The target was a bacterial cupin domain-containing protein.

Target sequence: MVVEFRFAEKGAEGKLHHHPHIQSTYVKSGRFEFSVDGEKTIVKAGDSFVIPSNVVHGCVCLEPGELIDSFTPRRDDFLV

Starting minibinder sequence: QSITQIIRDGNLQVEFRVEDGKVIATLTLTSGKPLTSKQIRRFKRFVRRKAKENGLSLDDVILIFDLTKETSKLFSPFFQ

Predicted starting complex, target first:
Amino acid sequence: MVVEFRFAEKGAEGKLHHHPHIQSTYVKSGRFEFSVDGEKTIVKAGDSFVIPSNVVHGCVCLEPGELIDSFTPRRDDFLV
Amino acid sequence: QSITQIIRDGNLQVEFRVEDGKVIATLTLTSGKPLTSKQIRRFKRFVRRKAKENGLSLDDVILIFDLTKETSKLFSPFFQ
Repeated sequence: MVVEFRFAEKGAEGKLHHHPHIQSTYVKSGRFEFSVDGEKTIVKAGDSFVIPSNVVHGCVCLEPGELIDSFTPRRDDFLV
Repeated sequence: QSITQIIRDGNLQVEFRVEDGKVIATLTLTSGKPLTSKQIRRFKRFVRRKAKENGLSLDDVILIFDLTKETSKLFSPFFQ
């Protein structure tokens, strides 16, 4: 299962949250400010990173684009 | 040969596509109201049914969340 987030405009947010699943995020397009464990980083198309289990994270869209997330284990809570 | 179906459940609009062995569900909120648990349960059931009807598993599902500035935070109940 793949989850994509399409951010249509500057200022759209991925709300701060956490989950037990390990998250791998790939920036397909655009630019984003990510907050991971309180530390902010600017990421852009082609960047990828891993968010460890239960680490608080969120983002703000700086330039419209797409994030592709994969999770270990699979996020069955989206479908079951 | 993609098959497209658009479903509306209150403020939740879902575009379903079956393409290249994937069930692709694109979610959009059409108003500023948070999703209800009933809307989320109906969505999950419908996606599972779509995968089954096409001989596909949950691993073949792609979820795409379309986020605007106004609606990006309103998907929070889905991610709990």

All structures and outcomes here were computed, not measured, with each effect judged by comparing predicted interfaces.

The first mutant was D59->M + D66->W. In the starting design, which served as the parent, loop residue D59 made a salt bridge with target R74 and a backbone hydrogen bond with target M1. D66, on the binder's fourth strand, formed a salt bridge with target R6. The pair was predicted to weaken binding. M59 still lay against target R74 and W66 against target R6 and A8, but both salt bridges and the backbone bond were gone. Nonpolar contact probably failed to replace them, though the cost could not be assigned to either swap.

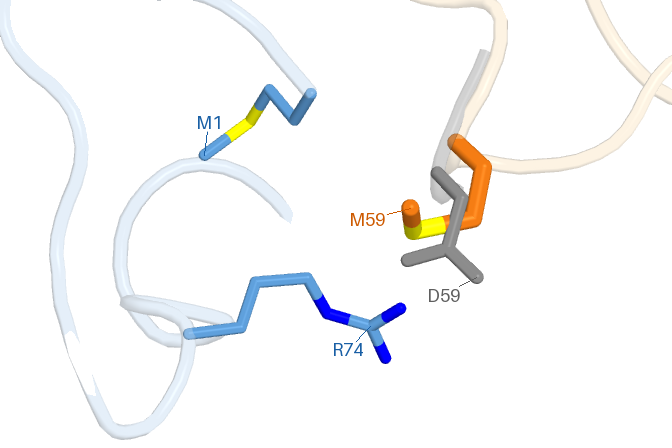
D59->M beside target M1 and R74, with the old side chain in gray, the new one in orange and target residues in blue. In every panel, a dashed line is a polar contact in that particular model; a bond that most other predictions lack is treated as absent in the text.

L67->Q + S72->D changed the fourth strand and the loop after it. Binder L67 rested on target F5 and F7 while its backbone paired with target R6 and A8. Binder S72 touched target A12 and E13 and hydrogen-bonded to the latter's backbone. Predicted binding was far weaker, and the binder could not be placed reliably. A polar amide against two aromatic rings and an acid beside a glutamate were both plausible causes.

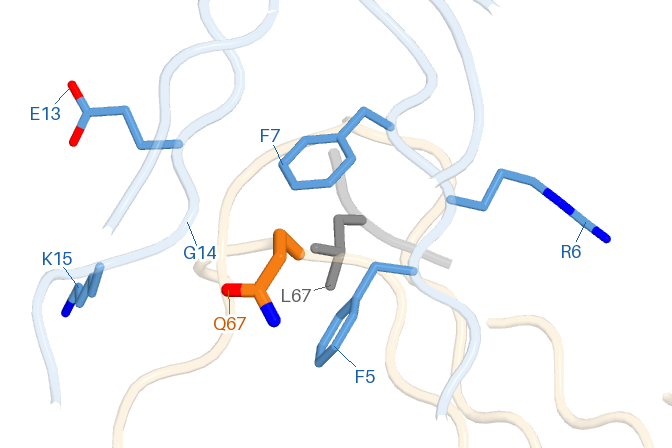
L67->Q among target F5, R6, F7 and E13 to K15.

In R48->Y + F65->Y, the arginine, on the binder's first helix, had hydrogen-bonded to the backbone of target L79 and leaned on target V80. The phenylalanine, on the fourth strand, had covered target V3 and F5 and paired with the backbone of target E4 and R6. The modelled interaction got weaker. Y65 kept those contacts, whereas Y48 only grazed target L79. Binder L63 gained contact with target M1, while binder D59 lost its bond to that residue. The loosened helix was a likely cause, although a hydroxyl in the nonpolar surroundings of position 65 may also have contributed.

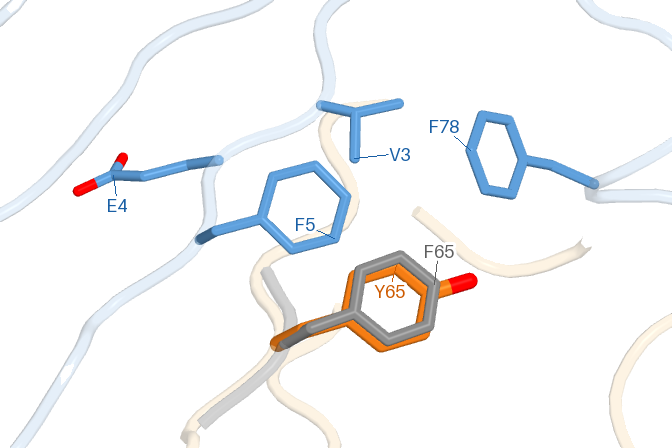
F65->Y with target V3, E4, F5 and F78.

F43->L + S72->A altered a helix residue that only brushed target F78, along with the serine bonded to the backbone of target E13. This mutant was predicted to bind more weakly. L43 made no consistent contact, A72 scarcely reached target E13, and binder D66 no longer lay against target R6. Alanine has no hydroxyl to donate a hydrogen bond, which may explain part of the loss.

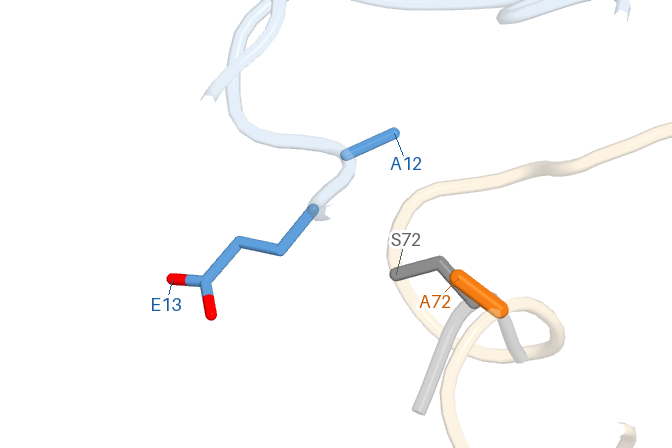
S72->A next to target A12 and E13.

L67->A, made alone, shortened the side chain that sat on target F5 and F7. It was predicted to be harmful. A67 preserved the backbone bonds to target R6 and A8 but reached neither ring. Binder D66 also lost its salt bridge with target R6, while binder F79 picked up contact with target H17. Strand pairing evidently supplied only part of this position's value, with the rest probably coming from burial of the leucine.

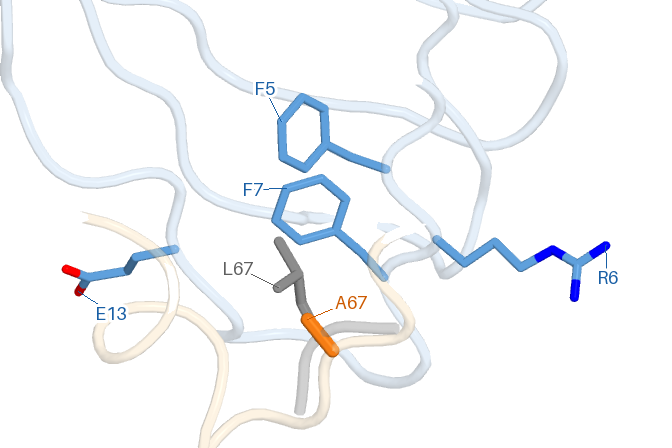
L67->A with target F5, R6, F7 and E13.

L63->R + I64->L changed neighbours on the fourth strand. Binder L63 paired with the backbone of target V2 and E4 and nestled against target F78 and L79, while binder I64 lay across target E4 and R6. The swaps were predicted to weaken binding greatly. L64 kept the isoleucine's contacts, but R63 retained only the bond to target E4. Binder K44 lost its hold on target D77 and F78, and binder D59 its bond to target M1. The pattern suggested that a charge in a hydrophobic cluster was the main trouble, though the arginine was not tested alone.

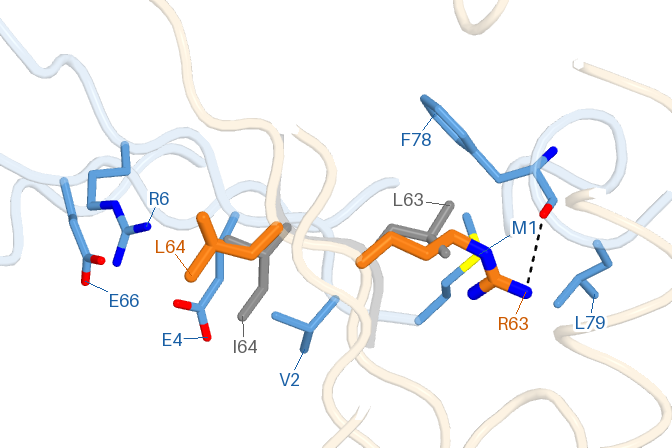
L63->R + I64->L with target M1, V2, E4, R6, E66, F78 and L79.

F43->W + S72->F enlarged both the helix residue at the edge of target F78 and the serine beside target A12 and E13. Predicted binding was weaker. W43 merely skimmed target F78 and L79. F72 spread over target F5, E13 and G14, without the serine's hydrogen bond. Binder L63 gained target V3, but binder D66 lost both its packing and its salt bridge with target R6. The added surface apparently did not make up for the missing polar interactions.

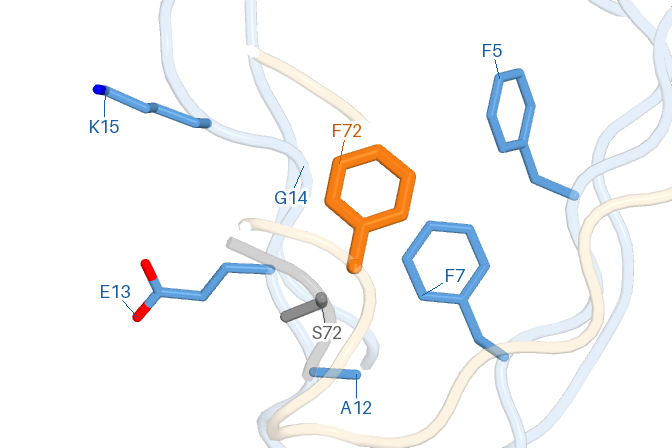
S72->F among target F5, F7 and A12 to K15.

L58->F + L63->Y put aromatic rings in place of two binder leucines, L58 in a loop against target R74 and L79, and L63 against target F78 and L79. The modelled interaction got much weaker, and no dependable arrangement of the complex emerged. Since both leucines met target L79, two larger side chains may have overcrowded that spot.

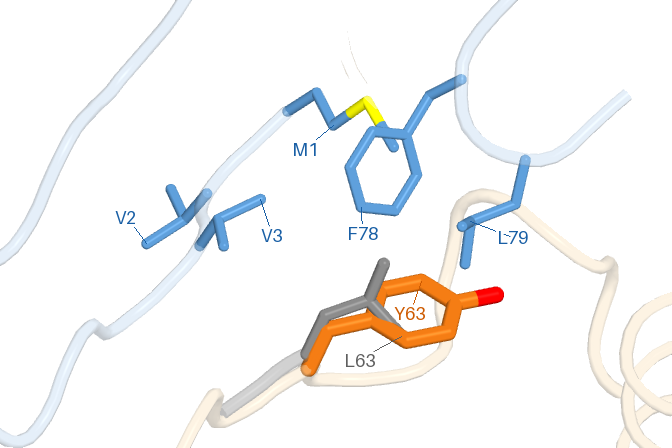
L63->Y with target M1, V2, V3, F78 and L79.

F65->R + K69->H replaced the ring over target V3 and F5, together with a loop lysine that touched target E9 and G11 and bonded to the glutamate through its own backbone. The mutant was predicted to bind far more weakly. Its placement was too uncertain to give contacts, but a charged arginine on a nonpolar patch seemed the likelier cause.

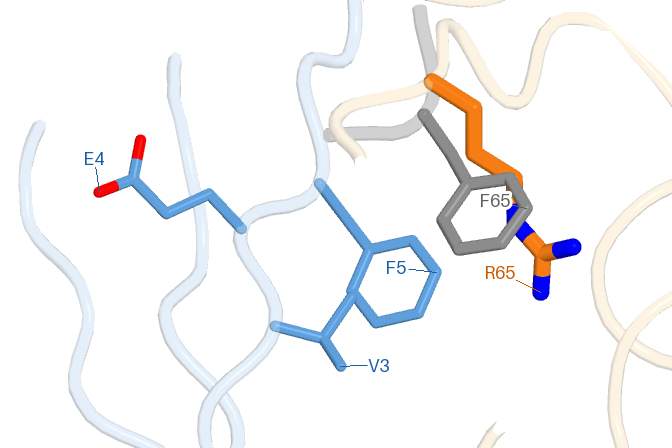
F65->R beside target V3, E4 and F5.

D66->N + L74->Y neutralised the aspartate paired with target R6 and changed a loop leucine that had no lasting target contact. The combination was predicted to strengthen binding, and it became the parent. N66 kept only a faint contact with target R6, and Y74 did not engage the target. The contacts did not explain the gain or show which swap produced it, but the salt bridge was apparently dispensable.

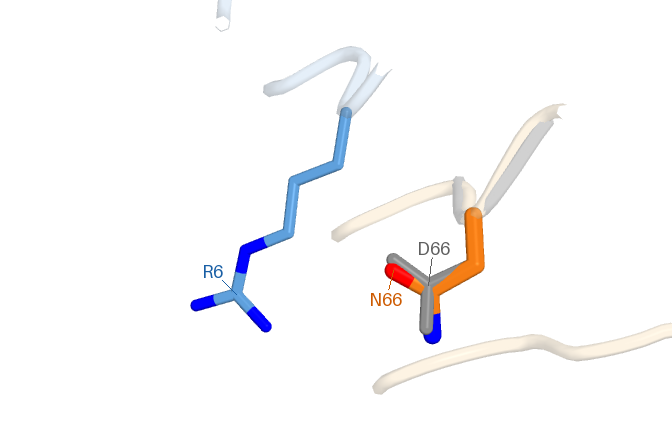
D66->N next to target R6.

T68->S trimmed a binder loop residue that lightly touched target A8, E9 and A12. It was predicted to be harmless but brought no gain, so the parent stayed. S68 still brushed target E9 and A12, suggesting that the threonine's methyl group mattered little.

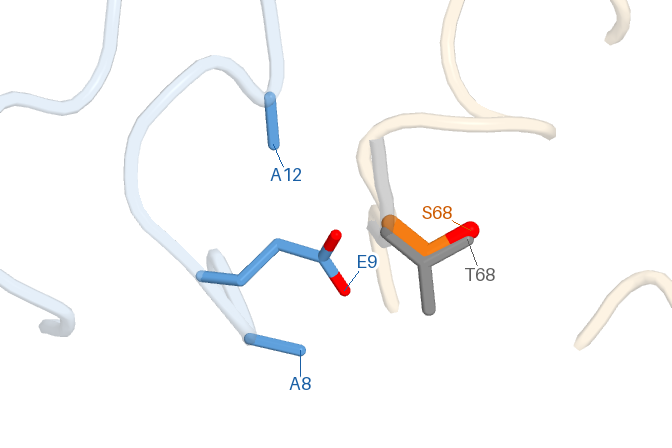
T68->S with target A8, E9 and A12.

I62->V + L67->E shortened a strand residue in marginal contact with target V2 and replaced the leucine on target F5 and F7. Predicted binding was much weaker. The binder adopted a different pose, in which neither new residue held a consistent contact. As with glutamine, the likely problem at position 67 was a polar group facing aromatic rings, this time with a charge to bury as well.

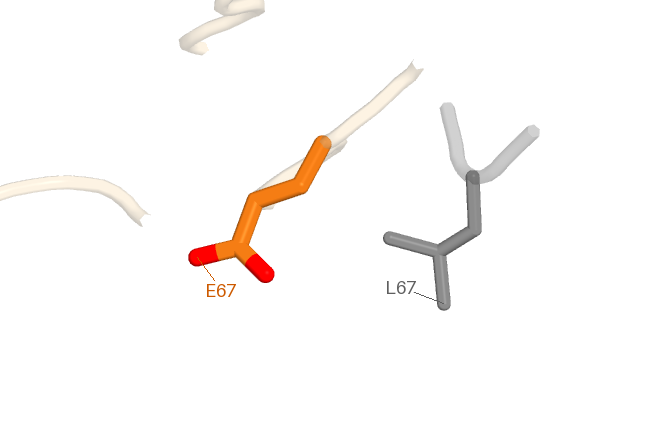
L67->E with the parent overlaid on the mutant's pose and no target residue near enough to draw.

T68->Y placed a large ring where the threonine had skirted target A8, E9 and A12. It was predicted to be very harmful, and the binder had no trustworthy position on the target. There may have been too little room between the contacts made by binder L67 and K69, or the loop may have been unable to keep its shape.

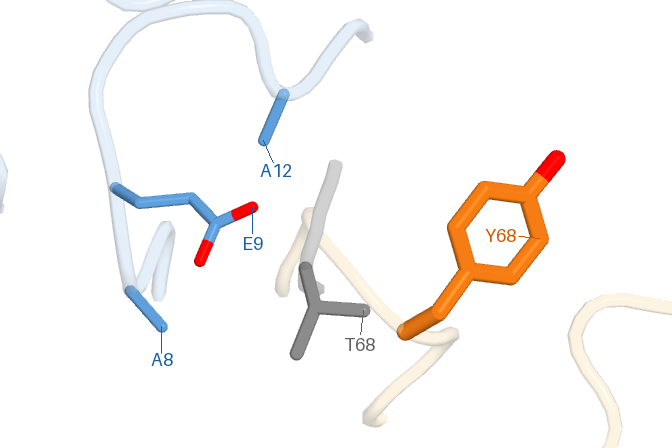
T68->Y overlaid on the parent's pose, with target A8, E9 and A12.

T68->N gave the same lightly engaged position a compact amide. Predicted binding was essentially unchanged, and the threonine was kept. N68 made the same glancing contacts with target A8, E9 and A12, consistent with a site that accepted small polar residues but not bulk.

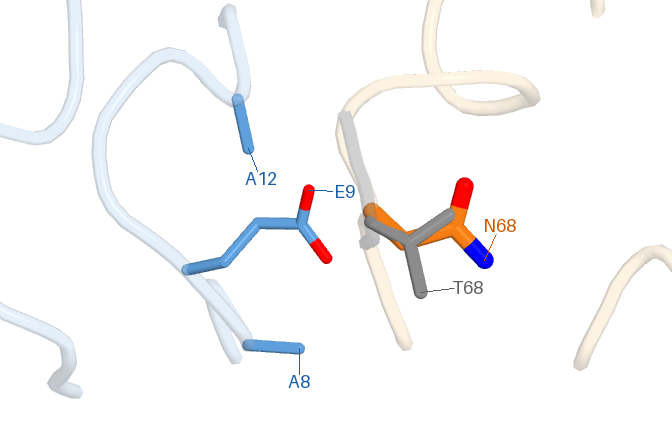
T68->N with target A8, E9 and A12.

F79->Q lay in the binder's tail, where the phenylalanine rested on target F5 and F78 and, in this parent, bonded through its backbone to target H17. The modelled interaction got stronger, and the swap was carried forward. Q79 lay against target H17 and made a backbone hydrogen bond to target R75, while binder F65 lost contact with target F78. A polar residue may have let the tail settle more favorably, even at the cost of aromatic packing.

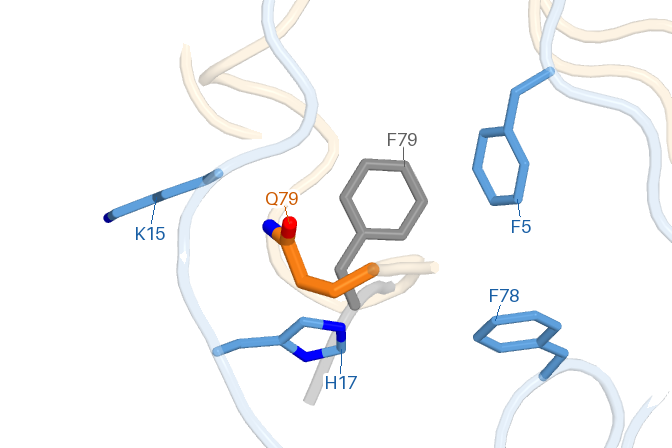
F79->Q among target F5, K15, H17 and F78.

L58->I + L67->F made hydrophobic swaps at the leucine against target R74 and L79 and the leucine on target F5 and F7. The mutant was predicted to bind more weakly. Both new residues kept their predecessors' contacts. Binder Q79 gained packing and a hydrogen bond with target K15, and binder R48 lost target V80. These shifts did not clearly explain the result, and leucine's shape may simply have fitted better at one or both sites.

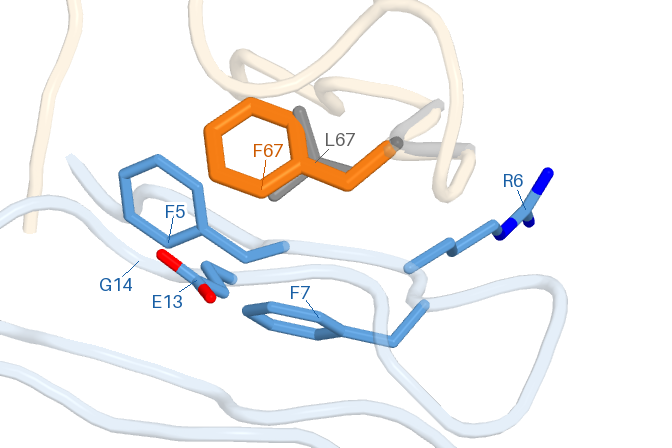
L67->F with target F5, R6, F7, E13 and G14.

S31->E added a charge at a binder loop position with no regular target contact. It was predicted to be neutral and was not retained. E31 also stayed clear of the target, which was probably why it made no difference.

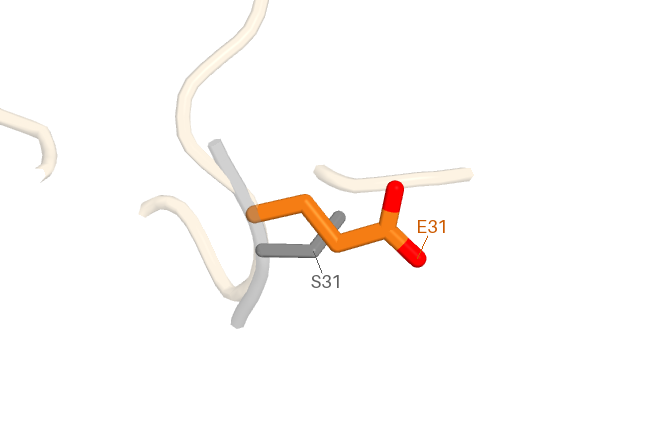
S31->E, with no target residue close enough to show.

F16->L + F75->M changed one residue on the binder's second strand and one in its C-terminal loop, neither in sustained contact with the target. The pair was predicted to be helpful and became the parent. The new residues did not engage the target either, although binder L63 gained contact with target V3 and binder R48 lost target V80. A change in the binder's own packing was a possible reason, but the contacts did not establish it or separate the two swaps.

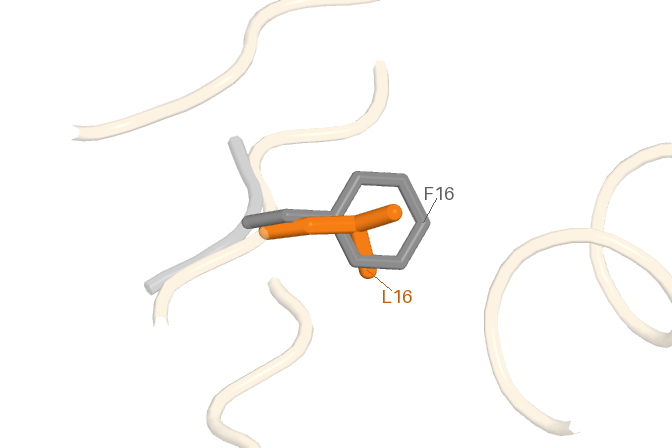
F16->L, with no target residue within drawing range.

F43->Y + N66->E changed the helix residue at the fringe of target F78 and L79 and the asparagine that just reached target R6. The swaps were predicted to weaken binding. Y43 hydrogen-bonded to the backbone of target F78, E66 restored the salt bridge with target R6, and binder F65 regained target F78. However, binder L63 lost target V3, and binder Q79 and Q80 lost their backbone bonds to target R75 and H19, respectively. The new polar bonds may have come at the expense of the fit along the strand and tail.

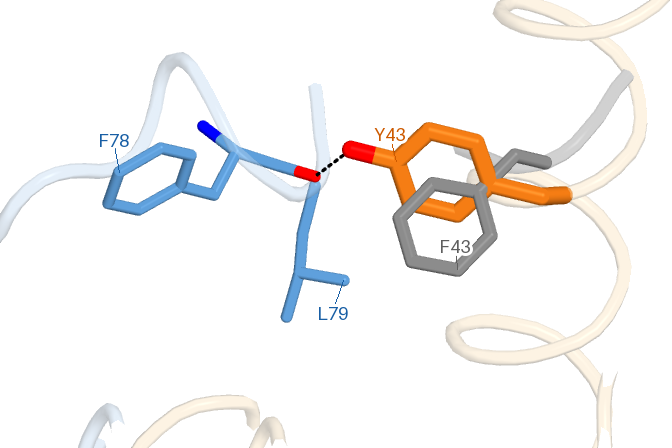
F43->Y beside target F78 and L79.

The best design overall carried F16->L + D66->N + L74->Y + F75->M + F79->Q. It was predicted to bind far more tightly than the starting design, and its interface was modelled with confidence.

Final sequence: QSITQIIRDGNLQVELRVEDGKVIATLTLTSGKPLTSKQIRRFKRFVRRKAKENGLSLDDVILIFNLTKETSKYMSPFQQ

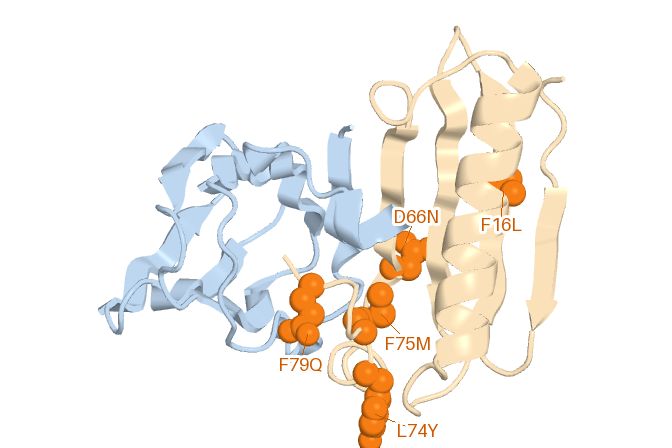
The whole final complex, with the target in pale blue, the binder in pale orange and side chains that differ from the start as orange spheres.

The predictions favored a binder that paired a strand with the target's N-terminal strand, using the backbones of binder V61, L63, F65 and L67 against target V2, E4, R6 and A8. That strand also needed well-fitted hydrophobic side chains: leucine at 63 for target V3, F78 and L79, phenylalanine at 65 for target V3 and F5, and leucine at 67 for target F5 and F7. Of these, only L67 was tested alone. Binder K44, V47 and R48 held the target's C-terminal residues, with the two long basic side chains bonding to its backbone, while binder L58 and the acidic D59 met target R74. At the strand's other end, binder K69 and S72 held the target stretch from E9 to E13, and every mutant lacking the small, hydrogen-bonding serine had weaker predicted binding, though each carried a second swap.

The predictions also favored a small polar residue at binder position 68 and glutamine at 79, in a tail where binder Q80 lay on target F5 and bonded through its backbone to target H17, H19 and H57. They disfavored mutants with charged or polar residues at binder positions 63, 65 or 67, a bulky ring at 68, or aromatic rings at both 58 and 63. A salt bridge to target R6 was not required, and extra contacts were an unreliable guide, since some predicted gains came from swaps that added no direct contact with the target.